Editing an antibody against an Mrr-like N-terminal domain

The surface covered by this antibody Fv consists of helices and adjoining loops, with a cluster of acidic side chains beside a small hydrophobic patch. It belongs to a restriction system protein from Bacilli that contains an Mrr-like N-terminal domain. All structures and outcomes here are computed, and none is measured by experiment.

Target sequence: MAIPGFQDFMYPFLQILGDGKEHRLQDLYKELANHFQLTDDEIEETLPSGKQTVLVNRIGWTRTYLNKAGLIKVVR

Starting design: VH: EVQLQQSGAELVRPGASVKLSCTASGFTITLYGIHWVKQRPEQGLEWIGRIHPIIGDTEYDPSFQGKATITADTSSNTAYLELSSLTSEDTAVYYCTRRNPRYGGALDYWGQGTSVTVSS VL: DIQMTQSPASLSASVGETVTITCRASGNIYGRLAWYQQKQGKSPQLLVYNANNLADGVPSRFSGSGSGTQYSLKINSLQPEDFGSYYCQHYTNEYPWTFGGGTKLEVK

The two are predicted to dock like this:
């Protein structure tokens, strides 16, 4: 099964942040996984390296892209 | 080398709670689902539930709702099973195990088990 | 909930014999079935996943088969180390996951 591309995460990511509150990254993983109703297989699928899941990687790219575009602020 | 090291045996009184631990080495729990399984003396295996530690999502067998709470601490690479309001029916060995997508999502490695004895 | 019915509950056999253990699901599990071996006093170990694939290190005398709701584990030419308990389990996207009742394989 294929996890949505990082571009597909952009709109739901922004919608979650639409409340204007700070969100922990782990909570965003959960909310986005639920939004797309991801299966255990999809949540646990790893990149070829085996060091990171596809889910975490794509949400990471989404976060980076939206931050660079000025649409979100990363607070760390 | 992959290991799931479980905490030591517990002797507890009815009505108490217990929290069992399962520490992974040789892999990070953030990449796998961690499952818990109960085995009463001389009986078969019962699936309790699982956690996806990276997202914190849990799923339970309905018969363990309110009895079991599964959590994880990714910084210590440890999953936990808490059992509340203990009765003699909770006397069992409790296993943690991992779901491995490379084995089709089957449970490919099991901890050594933790014996819990509830005595009145 | 999908229930797994495993048979027989116990089985006596001699070294060198071939045995078959069966497992029936109450609904289609689409080949998402595993077999585990548990020796006395030890943790379960994965033998077969996705109905017919051997886990790494499992001897070729073990084989799994089946589809839909009916599955089996076959052990050709039993060895002394094969005695113990065997469990089937489904791991579909339909929770809860359930195990079969187990089969105790004893030396005759």
């Amino acid at each position: 099964m294929a996890i949505p591309g990082f571009q597909d995460f952009m709109y739901p990511f922004l919608q979650i942040l639409g409340d204007g509150k700070e969100h922990r990254l782990q909570d965003l993983y959960k909310e986005l996984a639920n939004h797309f109703q991801l299966t255990d297989d999809e949540i646990e699928e790893t990149l070829p390296s085996g060091k990171q899941t596809v889910l975490v990687n794509r949400i990471g790219w989404t976060r980076t892209y939206l931050n660079k575009a000025g649409l979100i602020k990363v607070v760390r | 080398e992959v290991q799931l090291q479980q905490s030591g045996a517990e002797l507890v009184r009815p009505g108490a709670s217990v929290k069992l631990s399962c520490t992974a080495s040789g892999f990070t729990i953030t990449l796998y689902g961690i499952h818990w399984v109960k085995q009463r003396p001389e009986q078969g295996l019962e699936w309790i539930g699982r956690i996806h530690p990276i997202i914190g999502d849990t799923e339970y067998d309905p018969s363990f709702q309110g009895k079991a709470t599964i959590t994880a601490d990714t910084s210590s690479n440890t999953a936990y099973l808490e059992l509340s309001s203990l009765t003699s029916e909770d006397t069992a060995v409790y296993y943690c195990t991992r779901r491995n997508p490379r084995y089709g999502g089957a449970l490919d490695y099991w901890g050594q088990g933790t014996s819990v004895t509830v005595s009145s | 909930d999908i229930q797994m019915t495993q048979s027989p509950a116990s089985l006596s056999a001699s070294v060198g014999e071939t045995v078959t253990i069966t497992c029936r699901a109450s609904g289609n599990i689409y080949g998402r079935l595993a077999w585990y071996q548990q020796k006395q006093g030890k943790s379960p170990q994965l033998l077969v996943y996705n109905a017919n694939n051997l886990a790494d290190g499992v001897p070729s005398r073990f084989s799994g088969s089946g589809s839909g709701t009916q599955y089996s584990l076959k052990i050709n030419s039993l060895q002394p180390e094969d005695f113990g308990s065997y469990y089937c389990q489904h791991y579909t996207n339909e929770y809860p996951w359930t195990f079969g009742g187990g089969t105790k394989l004893e030396v005759k």

Numbering is sequential along each chain. Each variant is built on and compared with the reference, the best design so far, which is initially the starting design.

When heavy-chain L31->N and I54->E are introduced, the predicted complex is weaker. In the reference, the leucine rests against target K51 and Q52, while the isoleucine meets target Y29 and V56 and hydrogen-bonds through its backbone to target Q26. Polar replacements plausibly suit this packing less well, but the variant has no reliable pose to confirm that. Neither edit is kept.

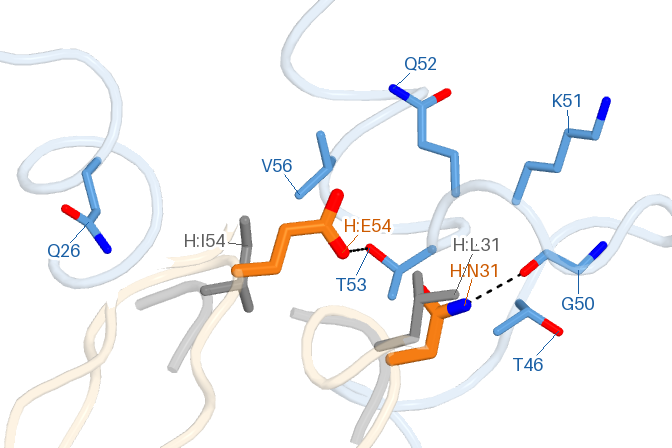
Heavy-chain L31->N and I54->E near target Q26, K51, Q52 and V56, with old side chains gray, new ones orange and target residues blue. Here and below, any dashes link polar atoms that lie close in one sampled model; a bond that most other predictions lack is treated as absent in the text.

Once heavy-chain R50->Y and R99->K are in the sequence, expected affinity is far lower. The first arginine forms a salt bridge with target D40, and the second with target D41 and E44. Tyrosine removes a charge, while lysine keeps one but lacks arginine's broad hydrogen-bonding head. Either could be responsible, and the variant cannot be placed with confidence. The reference stands.

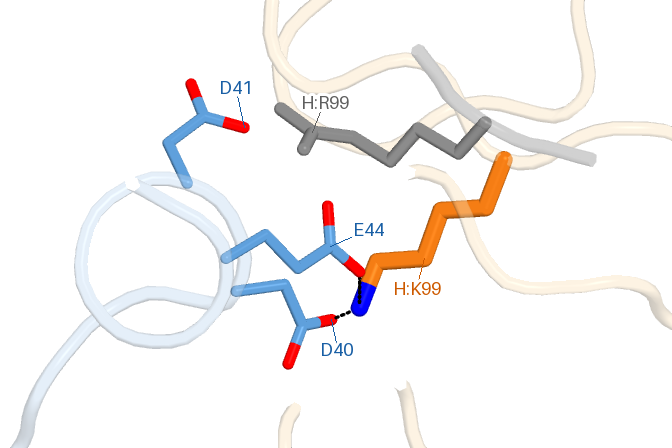
Heavy-chain R99->K beside target D40, D41 and E44.

Consider heavy-chain R102->G with light-chain G31->N. Predicted affinity is about that of the reference. Neither position touches the target consistently before or after, which probably explains the tolerance, although heavy-chain I54 loses its contact with target V56. The edits are not carried forward.

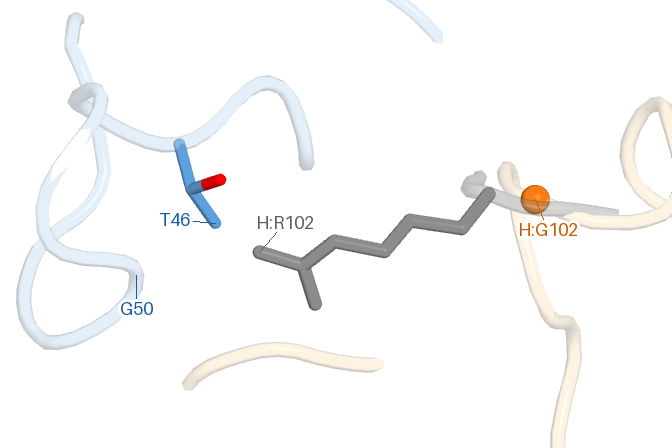
Heavy-chain R102->G with target T46 and G50.

The variant with light-chain G31->N and E94->S stays roughly level with the reference in computed affinity. Old and new residues alike make no lasting target contact, so even removing a negative charge seems to matter little here. The reference is unchanged.

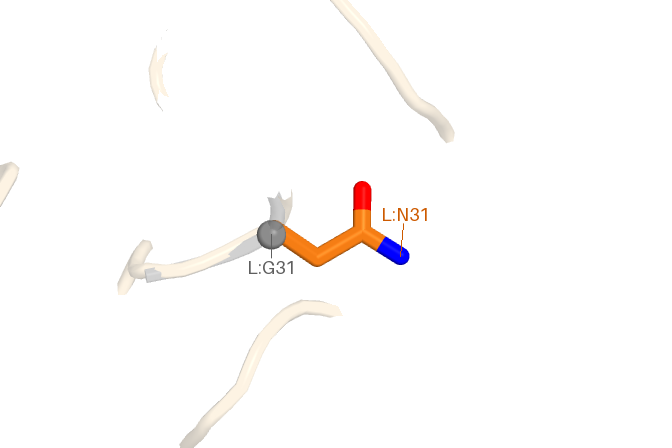
Light-chain G31->N, with no target residue near enough to draw.

When heavy-chain I55->V and R99->Y are introduced, the modelled complex is far weaker. The isoleucine lies against target Y29, K30 and I43, and valine has less reach. Tyrosine cannot replace the arginine's salt bridges to target D41 and E44. Both losses may contribute, though no dependable pose emerges, and the pair is dropped.

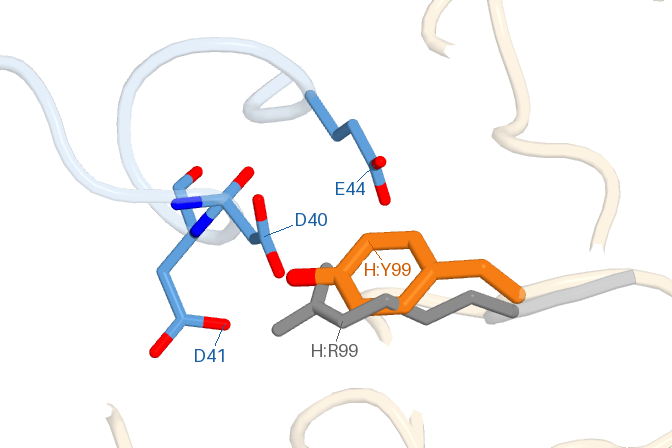
Heavy-chain R99->Y, overlaid on the reference pose, with target D40, D41 and E44.

Once heavy-chain G33->L and I54->L are in place, predicted affinity is much lower. The glycine backbone hydrogen-bonds to target E44, so a bulky side chain could crowd that approach. The other edit reshapes the side chain facing target Y29 and V56. The new contacts are uncertain, and neither edit is retained.

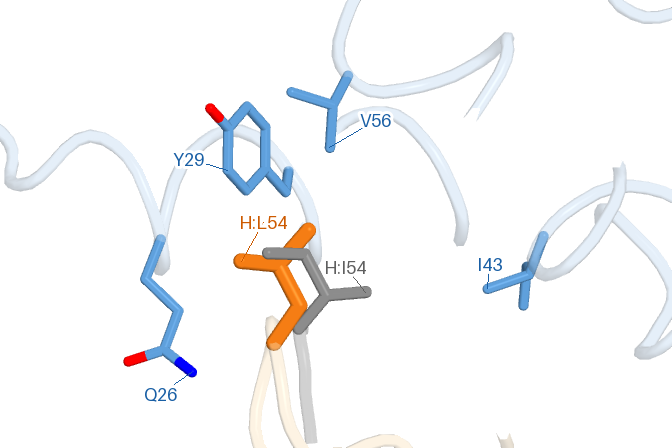
Heavy-chain I54->L, overlaid on the reference pose, with target Q26, Y29, I43 and V56.

Consider heavy-chain I55->G with R99->K. Relative to the reference, computed affinity is greatly lowered. Glycine removes the side chain covering target Y29 and I43, and lysine may span target D41 and E44 less well than arginine. With no trustworthy pose, these remain inferences. The reference holds.

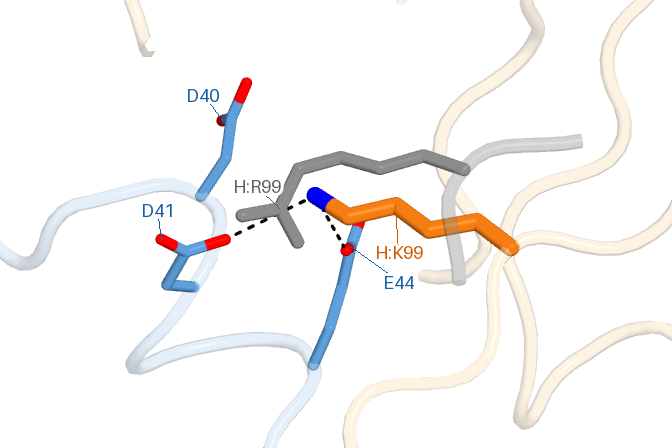
Heavy-chain R99->K with target D40, D41 and E44.

The heavy-chain I54->A and P101->L variant rises above the reference in predicted affinity. Alanine only grazes target Q26, Y29 and V56, which isoleucine engaged. However, leucine lies against both target D41 and E44, where proline reached only E44, and heavy-chain D57 gains contact with target K30. The added packing may outweigh what is lost, though neither edit is tested alone. This variant becomes the reference.

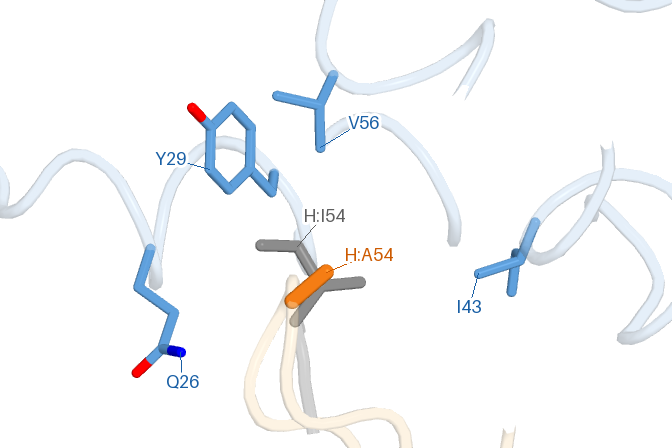
Heavy-chain I54->A near target Q26, Y29, I43 and V56.

When heavy-chain G33->A and I55->G are introduced, the predicted complex is much weaker. In the current reference, heavy-chain G33 just brushes target E44, and heavy-chain I55 sits against target Y29, I43 and L55. Uncovering that hydrophobic patch is a likely cost, and the added methyl group may be another. The variant has no well-defined placement and is discarded.

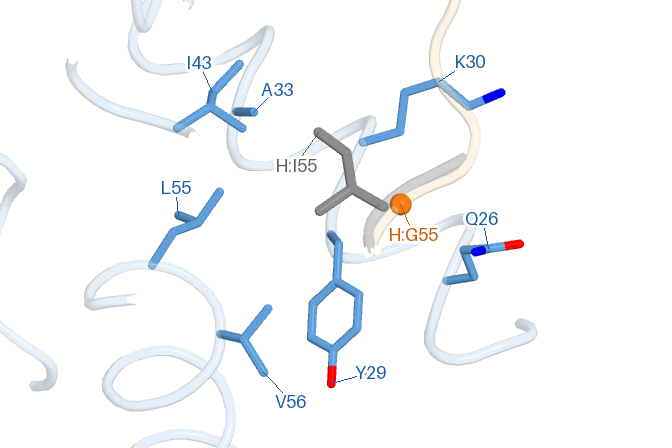
Heavy-chain I55->G, overlaid on the reference pose, with target Y29, K30, I43 and L55.

Once heavy-chain G33->A and light-chain R32->E are in the sequence, expected affinity is lower. Alanine makes fuller contact with target E44 than glycine does, but the light-chain salt bridge to target D41 gives way to two neighboring negative charges. Heavy-chain H52 also loses its hydrogen bond to target D40. Repulsion is a reasonable, though unisolated, explanation, and both edits are left behind.

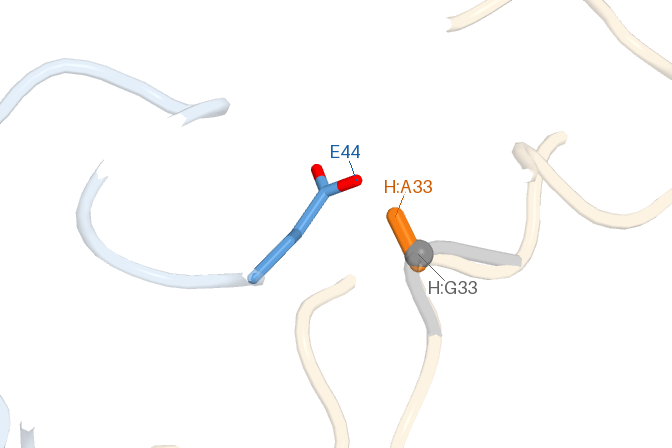
Heavy-chain G33->A beside target E44.

Consider heavy-chain Y32->R with light-chain N93->Q. Modelled affinity is lowered. The tyrosine skims target E44, and the arginine only skims target E44 and T46. Glutamine rests on target T39, as asparagine does. These contacts do not explain the decline, and the reference stays.

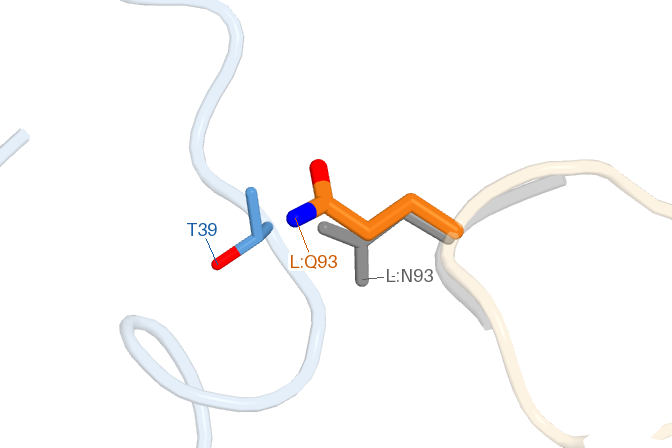
Light-chain N93->Q beside target T39.

The variant with heavy-chain R50->N and light-chain Y95->W sinks far below the reference in predicted affinity. Both original residues hold target D40, arginine by a salt bridge and tyrosine by a hydrogen bond. Asparagine is short and neutral, and tryptophan has no hydroxyl, so that acid may be left poorly partnered. No reliable pose is found, and the edits are dropped.

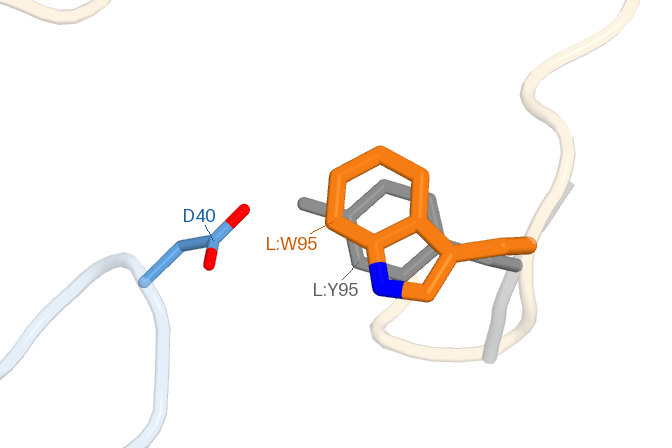
Light-chain Y95->W beside target D40.

When heavy-chain I55->L and G56->D are introduced, the computed complex is tighter. Leucine keeps isoleucine's contacts with target Y29, I43 and L55 and adds target K30. Aspartate settles against target Q26, which glycine hardly reached. Nearby, heavy-chain D57 gains a salt bridge to target K30, although heavy-chain H52 loses its hydrogen bond to target D40. The loop as a whole seems to fit better, and both edits enter the reference.

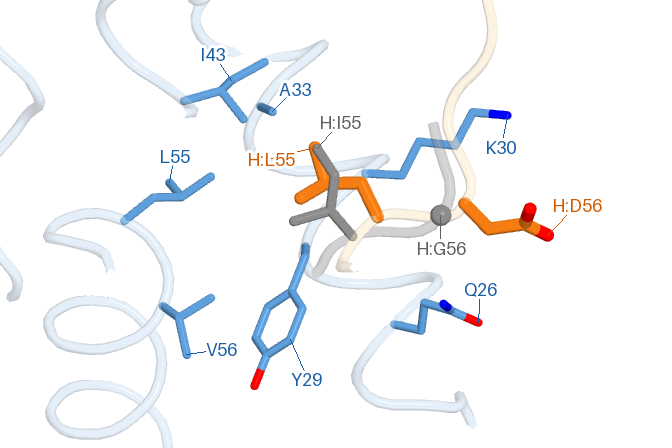
Heavy-chain I55->L and G56->D with target Q26, Y29, K30, I43 and L55.

Once light-chain Y95->R and W97->Y are in the sequence, predicted affinity is higher. Arginine replaces a hydrogen bond to target D40 with a salt bridge, and the new tyrosine hydrogen-bonds to the same acid, which tryptophan scarcely touched. Together they appear to outweigh a new close approach between negatively charged heavy-chain E59 and target D40. Both edits are carried forward.

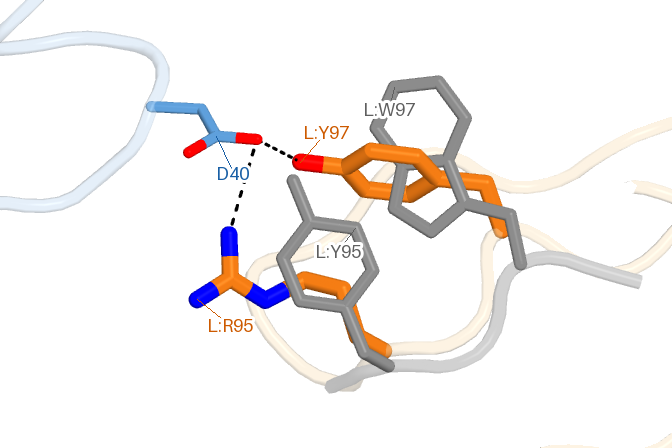
Light-chain Y95->R and W97->Y around target D40.

Consider heavy-chain L31->Y with R99->Y. Expected affinity is sharply lowered. A larger ring replaces the leucine against target K51 and Q52, and the charge paired with target D41 and E44 disappears. The pose is uncertain, but every variant lacking heavy-chain R99 fares far worse, which points to that loss. The reference remains.

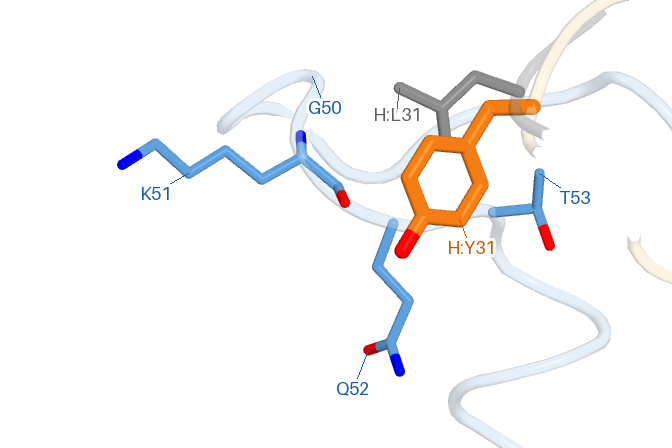
Heavy-chain L31->Y, overlaid on the reference pose, with target G50, K51, Q52 and T53.

The best design overall carries heavy-chain I54->A, I55->L, G56->D and P101->L with light-chain Y95->R and W97->Y. Its interface is confidently modelled, and it is predicted to bind far better than the starting design.

Final design: VH: EVQLQQSGAELVRPGASVKLSCTASGFTITLYGIHWVKQRPEQGLEWIGRIHPALDDTEYDPSFQGKATITADTSSNTAYLELSSLTSEDTAVYYCTRRNLRYGGALDYWGQGTSVTVSS VL: DIQMTQSPASLSASVGETVTITCRASGNIYGRLAWYQQKQGKSPQLLVYNANNLADGVPSRFSGSGSGTQYSLKINSLQPEDFGSYYCQHYTNERPYTFGGGTKLEVK

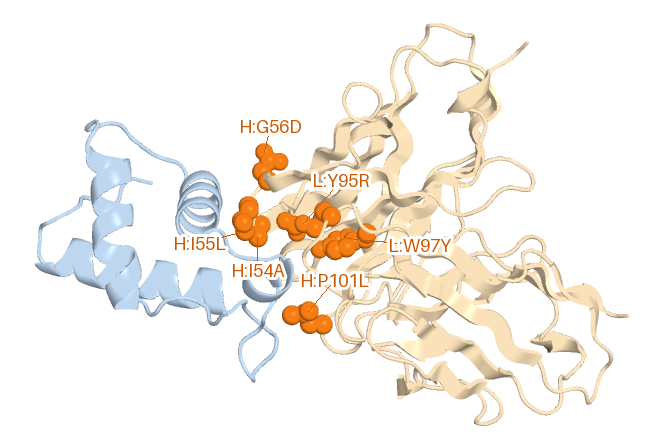
The whole final complex, with the target pale blue, the binder pale orange and side chains that differ from the start as orange spheres.

The predictions favor positive charges and hydrogen-bond donors around the acidic cluster. Heavy-chain R50 and light-chain R95 and Y97 serve target D40, light-chain R32 pairs with target D41, heavy-chain H52 hydrogen-bonds to target E44, and heavy-chain R99 bridges target D41 and E44. They also favor substantial aliphatic side chains: heavy-chain L55 on the patch around target Y29 and I43, heavy-chain L101 along target D41, E44 and E45, and heavy-chain L31 against target K51 and Q52. Heavy-chain position 54 can be small, with heavy-chain D56 and D57 meeting target Q26 and K30.

Because the edits come in pairs, advice on any one position is an inference. Within that limit, the predictions argue against replacing the arginines that face the acids (even with lysine at heavy-chain 99), reversing the charge at light-chain 32, shrinking heavy-chain 55, or adding a side chain to heavy-chain G33.